Side-chain replacements in an antibody Fv against ArdR

The starting design was an antibody Fv modelled against the antirestriction protein ArdR from Gammaproteobacteria. All structures and outcomes described here came from computation, and none was checked by experiment.

Target: MTNLSETLRTTARKWRNANQDHRGGVVLIWQGAVYGWKDSLRDASDESPGVYAVNETDHIFIAEGGDEYNGAKCWVAAVLEN

Starting design: VH: QVQLQQWGAGLLKPSETLSLTCGVYGESIDLYFWSWVRQPPGKRLEWIGEINFLGITNYHPSLKSRVTISLDMSKNQFSLNLTSVTAADTAVYFCARVEAALEGAFDPWGQGTLVTVSS VL: DIQMTQSPSFVSASVGDRVTITCRASQGIKKYLAWYQQKPGKAPKLVIYAAKYLLSGVPSRFSGSGSGTEFTLTISSLQPEDFATYYCQHAKFPSSFGQGTKLEIK

Computed backbone of the complex, before any changes:
Amino acid sequence: MTNLSETLRTTARKWRNANQDHRGGVVLIWQGAVYGWKDSLRDASDESPGVYAVNETDHIFIAEGGDEYNGAKCWVAAVLEN
Amino acid sequence: QVQLQQWGAGLLKPSETLSLTCGVYGESIDLYFWSWVRQPPGKRLEWIGEINFLGITNYHPSLKSRVTISLDMSKNQFSLNLTSVTAADTAVYFCARVEAALEGAFDPWGQGTLVTVSS
Amino acid sequence: DIQMTQSPSFVSASVGDRVTITCRASQGIKKYLAWYQQKPGKAPKLVIYAAKYLLSGVPSRFSGSGSGTEFTLTISSLQPEDFATYYCQHAKFPSSFGQGTKLEIK
């Protein structure tokens, strides 16, 4: 059984390996697929609630609060099983 | 450089099923969302839906009851099925990659396939 | 569903002219706006992403601006190859496109 945190980290690393001009920052993941990248963990209101962000050191954040029209309120550390 | 090539039958009768396939060349289908868009003659582009490499789909609500998008990782391909077609479904159909490095913009696109539904 | 409305629908212009095309979203879409160029019988080609960034290889005479609900595409000095139809797109799920602006030679 592969847990969500392990899957998110693997997906982000694969993307970074294919996109080495996008170092640092966070890889944005929605429904398990990469849809974006930001140069830092910022502007939560750009994203829908529930989007994951994974940084270069494999820390995972989730966009929390708000709604899909106004975007999320903030980024918080993801509390994931494992 | 990644390229998208698409194929499928271009002439249908009412009530038939539209079936198109998009092949991805030069890069794996892995990691991304992949989209279908159509353009009726002289009209705007209309987003149909998307599938990601894990098989998760999102469809435009107006088409959801008739649309199936599927993906074959082993062939590096994804496909569109639209059931119960009518003349209103006559359009040029395009596949496209949803590019994360370009913040969700579509790049590249397939060459387009004109699908005509006879009256 | 977010409606994208372009203006004008049609532009008649000469080589060398400056052209500005506007796109309005029915709700705020932040910076998630793309511009495409489409020539007859061809697939759209991406020109601008995230409202203002040029795709690599696109000439610098193209520029984009805006955020929220109002966006513009500007071509500072038209060239013969720029005559095409231009579409804006809300580049987030659920995606939607403007009705297009046809740019024709005068």
């Amino acid at each position: 059984m592969t847990n969500l945190s392990e899957t998110l980290r693997t997906t982000a690393r694969k993307w970074r390996n294919a996109n080495q001009d996008h170092r640092g920052g966070v890889v944005l993941i929605w429904q398990g697929a990469v849809y974006g990248w930001k140069d830092s963990l910022r502007d939560a209101s750009d994203e829908s609630p529930g989007v994951y962000a994974v940084n270069e050191t494999d820390h995972i954040f989730i966009a929390e609060g708000g709604d899909e029209y106004n975007g999320a309120k903030c980024w918080v550390a993801a509390v994931l099983e494992n | 450089q990644v390229q998208l090539q698409q194929w499928g039958a271009g002439l249908l009768k009412p009530s038939e099923t539209l079936s198109l396939t998009c092949g991805v060349y030069g890069e794996s289908i892995d990691l991304y969302f992949w989209s279908w868009v159509r353009q009726p003659p002289g009209k705007r582009l209309e987003w149909i839906g998307e599938i990601n490499f894990l098989g998760i789909t999102n469809y435009h609500p107006s088409l959801k009851s008739r649309v199936t998008i599927s993906l074959d990782m082993s062939k590096n391909q994804f496909s569109l099925n639209l059931t119960s077609v009518t003349a209103a479904d006559t359009a040029v159909y395009f596949c496209a990659r949803v590019e994360a490095a370009l913040e969700g913009a579509f790049d590249p696109w397939g060459q387009g396939t004109l699908v005509t539904v006879s009256s | 569903d977010i409606q994208m409305t372009q203006s004008p629908s049609f532009v008649s212009a000469s080589v060398g002219d400056r052209v500005t095309i506007t796109c309005r979203a029915s709700q705020g879409i932040k910076k998630y706006l793309a511009w495409y160029q489409q020539k007859p019988g061809k697939a759209p080609k991406l020109v601008i992403y995230a409202a203002k960034y040029l795709l690599s290889g696109v000439p610098s005479r193209f520029s984009g601006s805006g955020s929220g609900t109002e966006f513009t595409l500007t071509i500072s000095s038209l060239q013969p190859e720029d005559f095409a139809t231009y579409y804006c797109q809300h580049a987030k799920f659920p995606s939607s496109f403007g009705q297009g602006t046809k740019l024709e030679i005068k």

H: and L: mark the heavy and light chains, each numbered sequentially, and residues without a prefix belong to the target.

The heavy chain lay across a helix and a neighbouring strand. H:Leu31 rested against the helix at Thr11, Lys14 and Trp15, while H:Asp30 paired with Lys14. H:Phe33 and CDR-H2 covered the stretch from Trp30 to Ala33, and H:Ala100 sat against Trp15, Val34 and Tyr35. The light chain met Tyr35 and the patch from Ser45 to Glu47, with L:Lys31 close to the like charges of Lys38 and Arg42. Each step was compared with the incumbent, the best design up to that point.

Step 1. L:Lys92Arg replaced a CDR-L3 lysine that lay against Tyr35 and formed a salt bridge with Glu47. Predicted affinity rose, and the replacement was kept. Arginine retained both interactions, so the contacts alone did not explain the gain. Its flat, charged tip may be better suited to a site between an aromatic ring and a carboxylate.

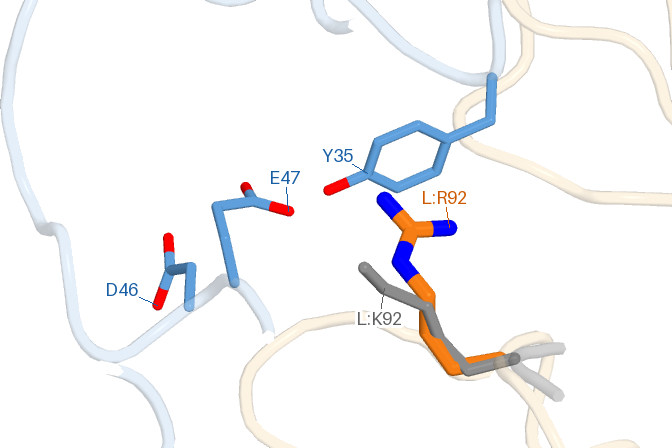
L:Lys92Arg beside Tyr35, Asp46 and Glu47, with the old side chain gray, the new one orange and target residues blue. Dashes in these pictures mark polar contacts in a single prediction; a bond that most other predictions lack is treated as absent in the text.

Step 2. H:Phe33His changed the CDR-H1 ring that rested on Trp30 and Ala33. The predicted loss was large, and the incumbent stayed. The variant could not be placed reliably on the target, leaving no contacts to interpret. In these surroundings, a smaller, more polar ring may have given up nonpolar contact without compensation.

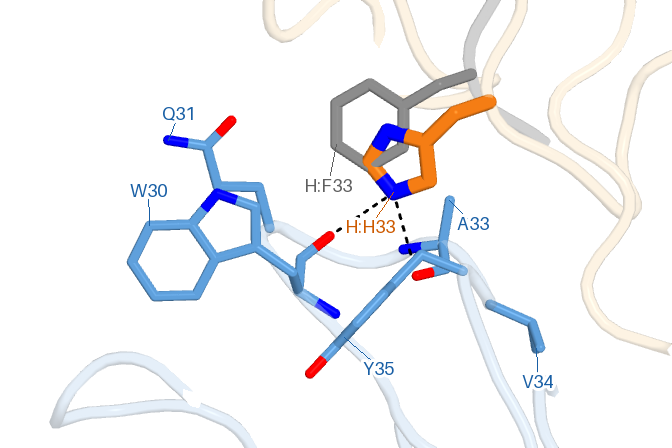
H:Phe33His with Trp30, Gln31, Ala33, Val34 and Tyr35.

Step 3. H:Leu31Val, H:Phe53Tyr and L:Tyr32His came together. The leucine had met Thr11, Lys14 and Trp15 and made a backbone hydrogen bond with Val34. The phenylalanine had touched Ala33, and the tyrosine had bonded to Glu47 and the Asp46 backbone. The set was predicted to boost binding and became the incumbent. H:Val31 preserved the leucine's contacts, H:Tyr53 added hydrogen bonds to Thr11 and the Gly32 backbone, and L:His32 kept only the backbone bond to Asp46. H:Ala101 also reached His22. The heavy chain may have fitted the helix more closely, but no single replacement could be credited.

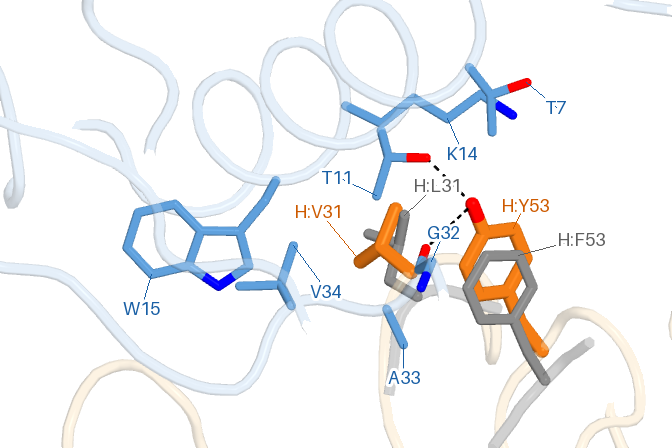
H:Leu31Val and H:Phe53Tyr near Thr11, Lys14, Trp15, Gly32, Ala33 and Val34.

Step 4. H:Glu99Ser shortened a CDR-H3 residue that only brushed Trp15, Asn19 and Tyr35. Predicted affinity fell, and the glutamate was retained. Serine merely grazed Tyr35. Such faint contacts explained little, though the glutamate may have supported this version of the loop.

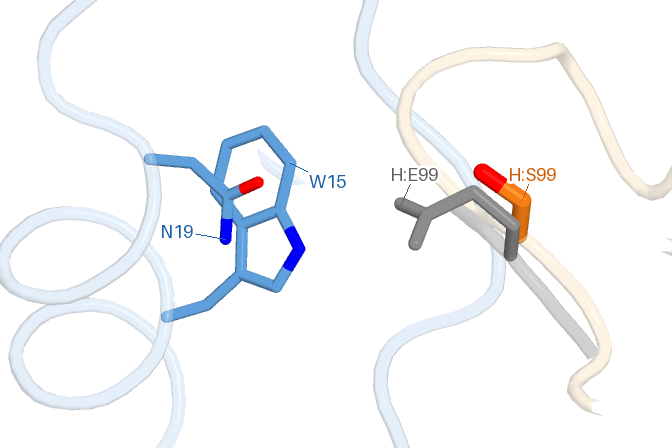
H:Glu99Ser with Trp15 and Asn19.

Step 5. H:Val98Leu in CDR-H3 and L:Tyr53Asn in CDR-L2 altered residues that had no lasting contact with the target. A predicted gain followed, and both were carried forward. H:Leu98 now reached Tyr35, while L:Asn53 remained out of contact. H:Phe33 gained Val34 and H:Ala101 gained Trp15, although L:Lys31 lost a salt bridge to Asp46. The longer aliphatic side chain meeting the tyrosine ring was a plausible cause, but it was not tested apart from its partner.

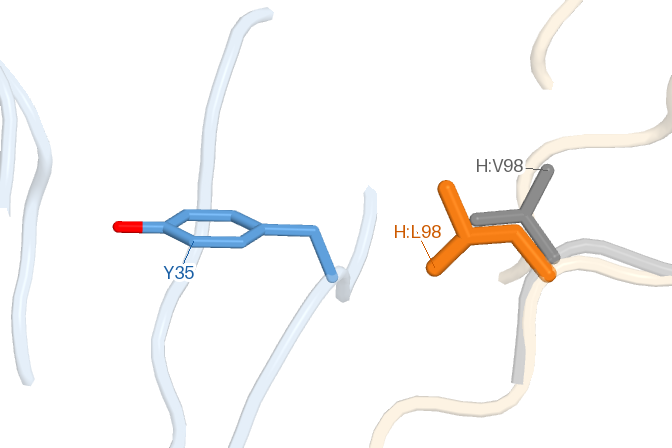
H:Val98Leu and Tyr35.

Step 6. H:Leu54Thr, H:Asn58Gly and H:Leu98Ile replaced, respectively, a contact with Gly32, a hydrogen bond to Gln31 and the contact with Tyr35. The combination was predicted to diminish binding and was dropped. Threonine only skimmed Gln31 and Gly32, and neither glycine nor isoleucine held on to the target. Each replacement weakened or removed an interaction, so any of them could have contributed.

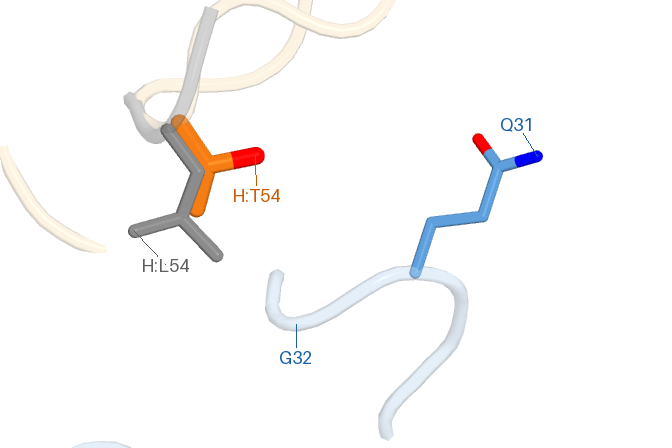
H:Leu54Thr beside Gln31 and Gly32.

Step 7. H:Asp30Thr, H:Leu54Phe and H:Ala100Ile were tried as a set. The aspartate had paired with Lys14, the leucine had covered Gly32, and the alanine had nestled against Trp15, Val34, Tyr35 and Gly36. Predicted affinity fell sharply, and the incumbent stood. No dependable binding geometry emerged. Crowding at the closely surrounded alanine was a reasonable suspect, as were the lost charge and the bulkier ring.

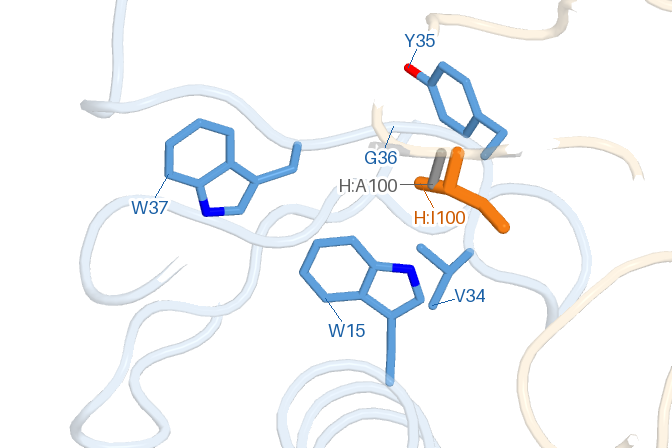
H:Ala100Ile with Trp15, Val34, Tyr35, Gly36 and Trp37.

Step 8. H:Val31Ile enlarged the residue that lay against Thr11, Lys14 and Trp15 and bonded through its backbone to Val34. The result was a predicted loss, so valine stayed. Isoleucine kept those contacts, but its neighbours shifted. H:Tyr32 lost a hydrogen bond to Asn19, H:Phe33 lost Val34, and H:Tyr53 traded packing against Thr11 for Gly32. A new backbone bond from H:Ala101 to His22 was evidently not enough to compensate. The extra carbon probably nudged the surrounding loops out of their better fit.

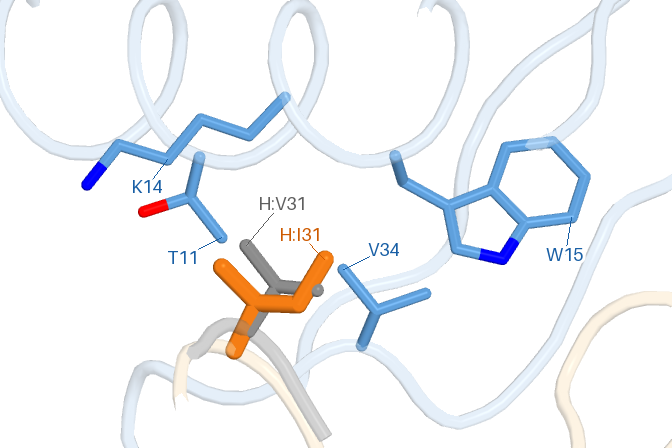
H:Val31Ile against Thr11, Lys14, Trp15 and Val34.

Step 9. H:Phe33Tyr added a hydroxyl to the ring touching Trp30, Ala33, Val34 and Tyr35, while H:Leu98Ile changed the leucine next to Tyr35. Predicted affinity dropped, and neither was kept. The tyrosine formed hydrogen bonds to Gln31 and the Trp30 backbone but left Val34. Isoleucine again failed to engage Tyr35, perhaps because it branches closer to the backbone. The lost packing may have outweighed the added bonds.

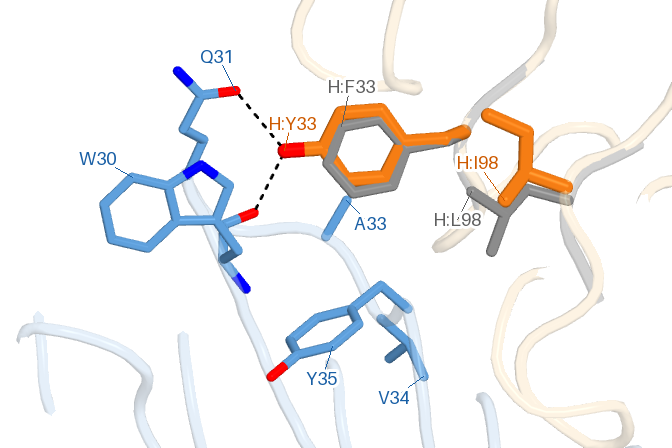
H:Phe33Tyr and H:Leu98Ile with Trp30, Gln31, Ala33, Val34 and Tyr35.

Step 10. H:Leu54Phe was paired with L:Lys30Gln. The leucine had rested on Gly32, and the lysine had lain along Ser45 and Asp46, bonding to the Ser45 backbone. This brought a large predicted loss, and the pair was discarded. Phenylalanine reached Thr7 as well as Gly32, but H:Tyr53 lost its bond to Gly32 and H:Phe33 lost Val34. Glutamine made only glancing contacts. The ring may have displaced its neighbours, and removing a positive charge beside Asp46 may have added to the cost.

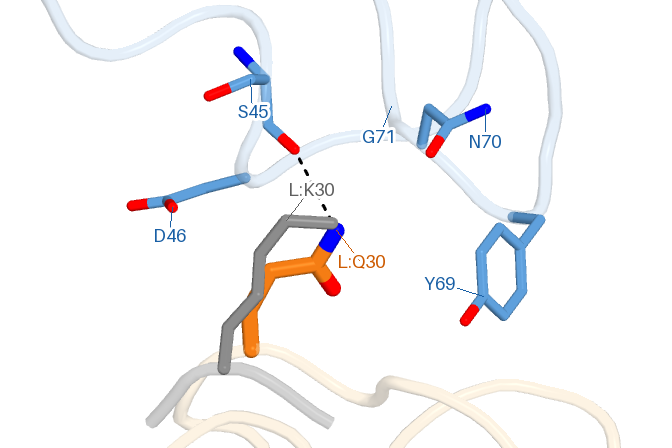
L:Lys30Gln near Ser45, Asp46, Tyr69, Asn70 and Gly71.

Step 11. H:Phe33His, H:Glu99Ser and H:Leu102His were combined. The phenylalanine had touched Trp30 and Ala33 through Tyr35, the glutamate had brushed Trp15 and Asn19, and the leucine had made no stable contact. Predicted affinity rose, and all three entered the incumbent. H:His33 lay against Trp30 and Ala33 and hydrogen-bonded to the backbone of both. H:Ser99 grazed Tyr35, and H:His102 stayed clear of the target. H:Gly104 gained a backbone hydrogen bond with Tyr35, while H:Ala101 left Trp15. The first two replacements had each been a predicted loss alone in earlier designs, so their value appeared to depend on context. CDR-H3 may have settled differently along the strand, allowing the histidine to satisfy its polar groups.

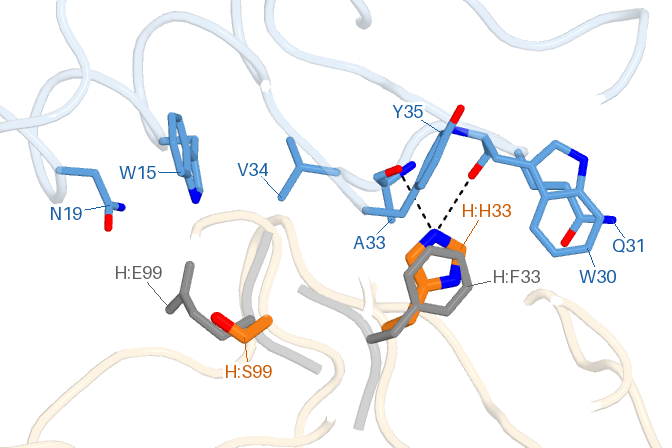
H:Phe33His and H:Glu99Ser with Trp15, Asn19, Trp30, Ala33 and Tyr35.

Step 12. H:Asp30Gly removed the side chain that formed the salt bridge with Lys14. It was predicted to diminish binding and was not adopted. Glycine lost touch with the target, and the bond from H:Gly104 to Tyr35 disappeared, though H:His33 gained contact with Tyr35. The charge pair probably helped anchor CDR-H1 to the helix, and glycine may also have loosened the loop.

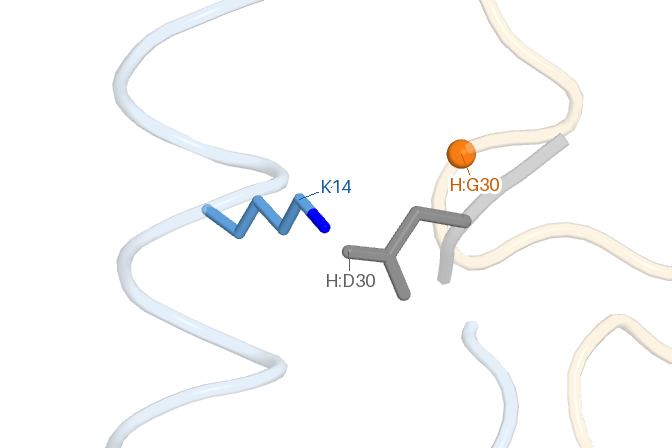
H:Asp30Gly and Lys14.

Step 13. H:Tyr53Phe took the hydroxyl from a residue that lay against Thr11 and Ala33 and bonded to Thr11 and the Gly32 backbone. Predicted affinity was essentially unchanged, and the incumbent kept its tyrosine. Phenylalanine preserved the packing without the hydrogen bonds, while L:Lys30 gained a bond to the Tyr69 backbone. The ring seemed to matter more than the hydroxyl, whose bonds may only have replaced those it could make with water.

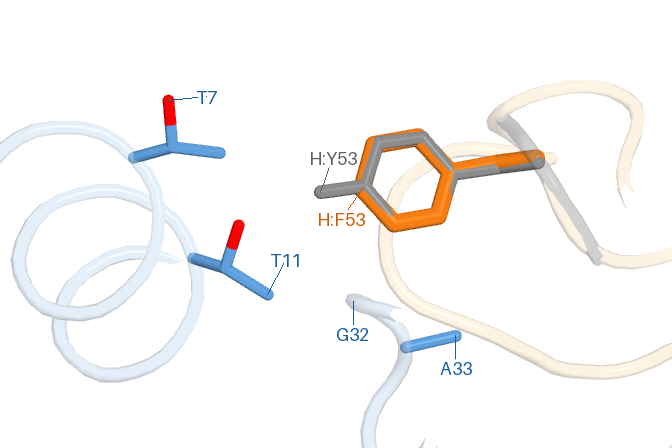
H:Tyr53Phe with Thr7, Thr11, Gly32 and Ala33.

Step 14. H:Leu98Phe put an aromatic ring in place of the leucine touching Tyr35. Predicted affinity fell steeply, and leucine remained. Phenylalanine still met Tyr35, as H:His33 now did too, but the backbone bond from H:Gly104 was lost. The ring was probably too bulky to let CDR-H3 lie properly along the strand.

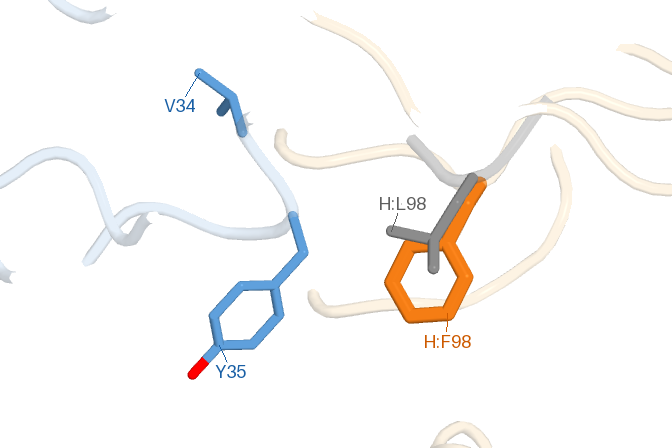
H:Leu98Phe beside Val34 and Tyr35.

Step 15. H:Tyr32Phe, H:Leu98Pro and L:Pro94Tyr changed a ring resting on Trp15, the leucine at Tyr35 and a CDR-L3 proline with no regular target contact. The set gave a large predicted loss and was rejected. H:Phe32 kept Trp15 and L:Tyr94 skimmed Glu68, but H:Pro98 did not engage Tyr35, and H:Ala100 lost Val34. New packing of H:Asp30 against Lys14 and L:Phe93 against Tyr35 did not offset this. Adding one proline and removing another could have reshaped both CDR3 loops, though the effects could not be separated.

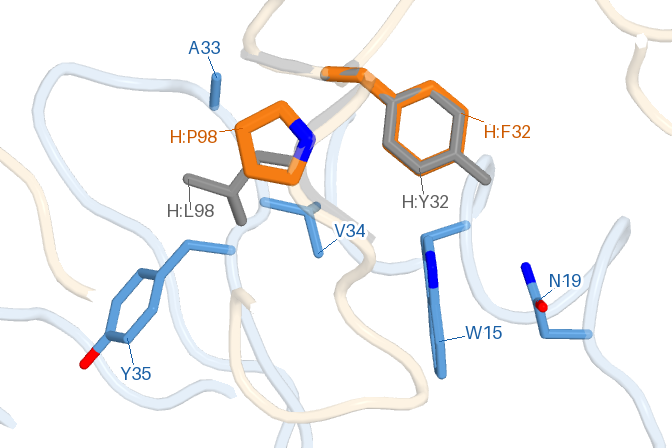
H:Tyr32Phe and H:Leu98Pro with Trp15, Asn19, Ala33, Val34 and Tyr35.

Step 16. H:His33Tyr and H:Ala100Leu enlarged two central residues. The histidine had bonded to the Trp30 and Ala33 backbones, and the alanine had touched Trp15 and Val34 through Gly36, with a backbone bond to Trp37. The pair was predicted to diminish binding severely and was set aside. The model found no trustworthy arrangement of the complex. Tyrosine at H:33 had allowed one in step 9, whereas neither variant that enlarged H:Ala100 did, which suggested, without isolating it, a lack of room around the alanine.

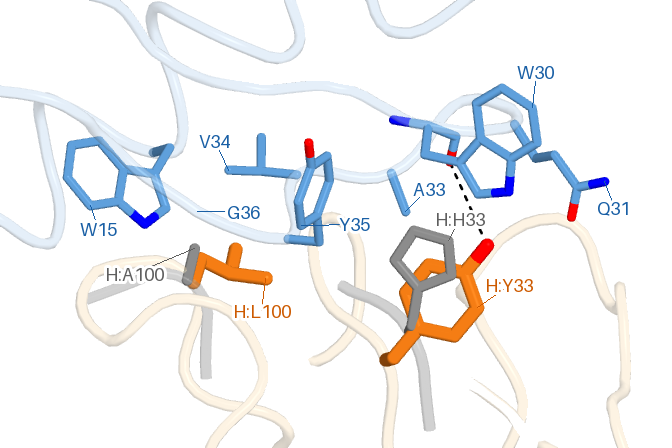
H:His33Tyr and H:Ala100Leu with Trp15, Trp30, Ala33, Val34, Tyr35 and Gly36.

The best design overall came from step 11. It combined the replacements from steps 1, 3, 5 and 11, and showed a large predicted gain over the start, with a confidently modelled interface.

Final design: VH: QVQLQQWGAGLLKPSETLSLTCGVYGESIDVYHWSWVRQPPGKRLEWIGEINYLGITNYHPSLKSRVTISLDMSKNQFSLNLTSVTAADTAVYFCARLSAAHEGAFDPWGQGTLVTVSS VL: DIQMTQSPSFVSASVGDRVTITCRASQGIKKHLAWYQQKPGKAPKLVIYAAKNLLSGVPSRFSGSGSGTEFTLTISSLQPEDFATYYCQHARFPSSFGQGTKLEIK

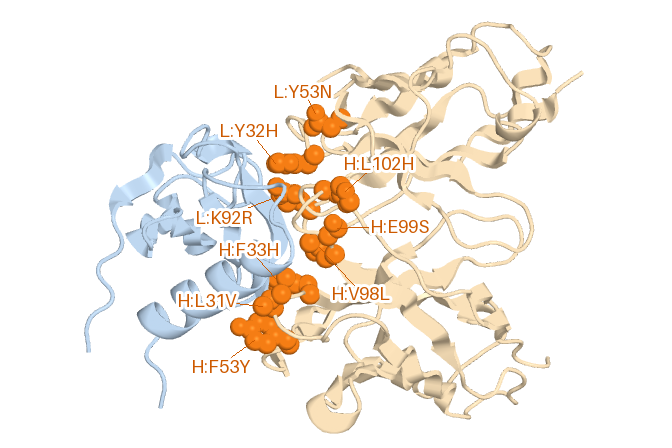
The whole final complex, with the target pale blue, the binder pale orange and side chains that differ from the start as orange spheres.

The predictions favored a close fit along the target from Trp30 to Trp37, held by backbone hydrogen bonds from H:Val31, H:Ala100 and H:Gly104 and by compact side chains. Valine was preferred to isoleucine at H:31. The best designs kept alanine at H:100 and leucine at H:98, which reached Tyr35 without the bulk of a ring. Histidine at H:33 was favored only in a design that also carried H:Ser99 and H:His102.

Around that core, the predictions favored an acid at H:30 for Lys14, arginine at L:92 for Tyr35 and Glu47, and either tyrosine or phenylalanine at H:53. The best design also retained H:Tyr32 against Trp15, H:Leu54 against Gly32, H:Asn58 bonded to Gln31 and L:Lys30 beside Ser45, although these were only ever changed in combinations.

The predictions argued against extra bulk at H:31 and H:98 and against losing the charge at H:30. Less directly, they disfavored a ring at H:54, isoleucine or proline at H:98, and larger residues at H:100. Added hydrogen bonds or contacts did not reliably bring a predicted gain, especially when neighbouring residues lost their fit.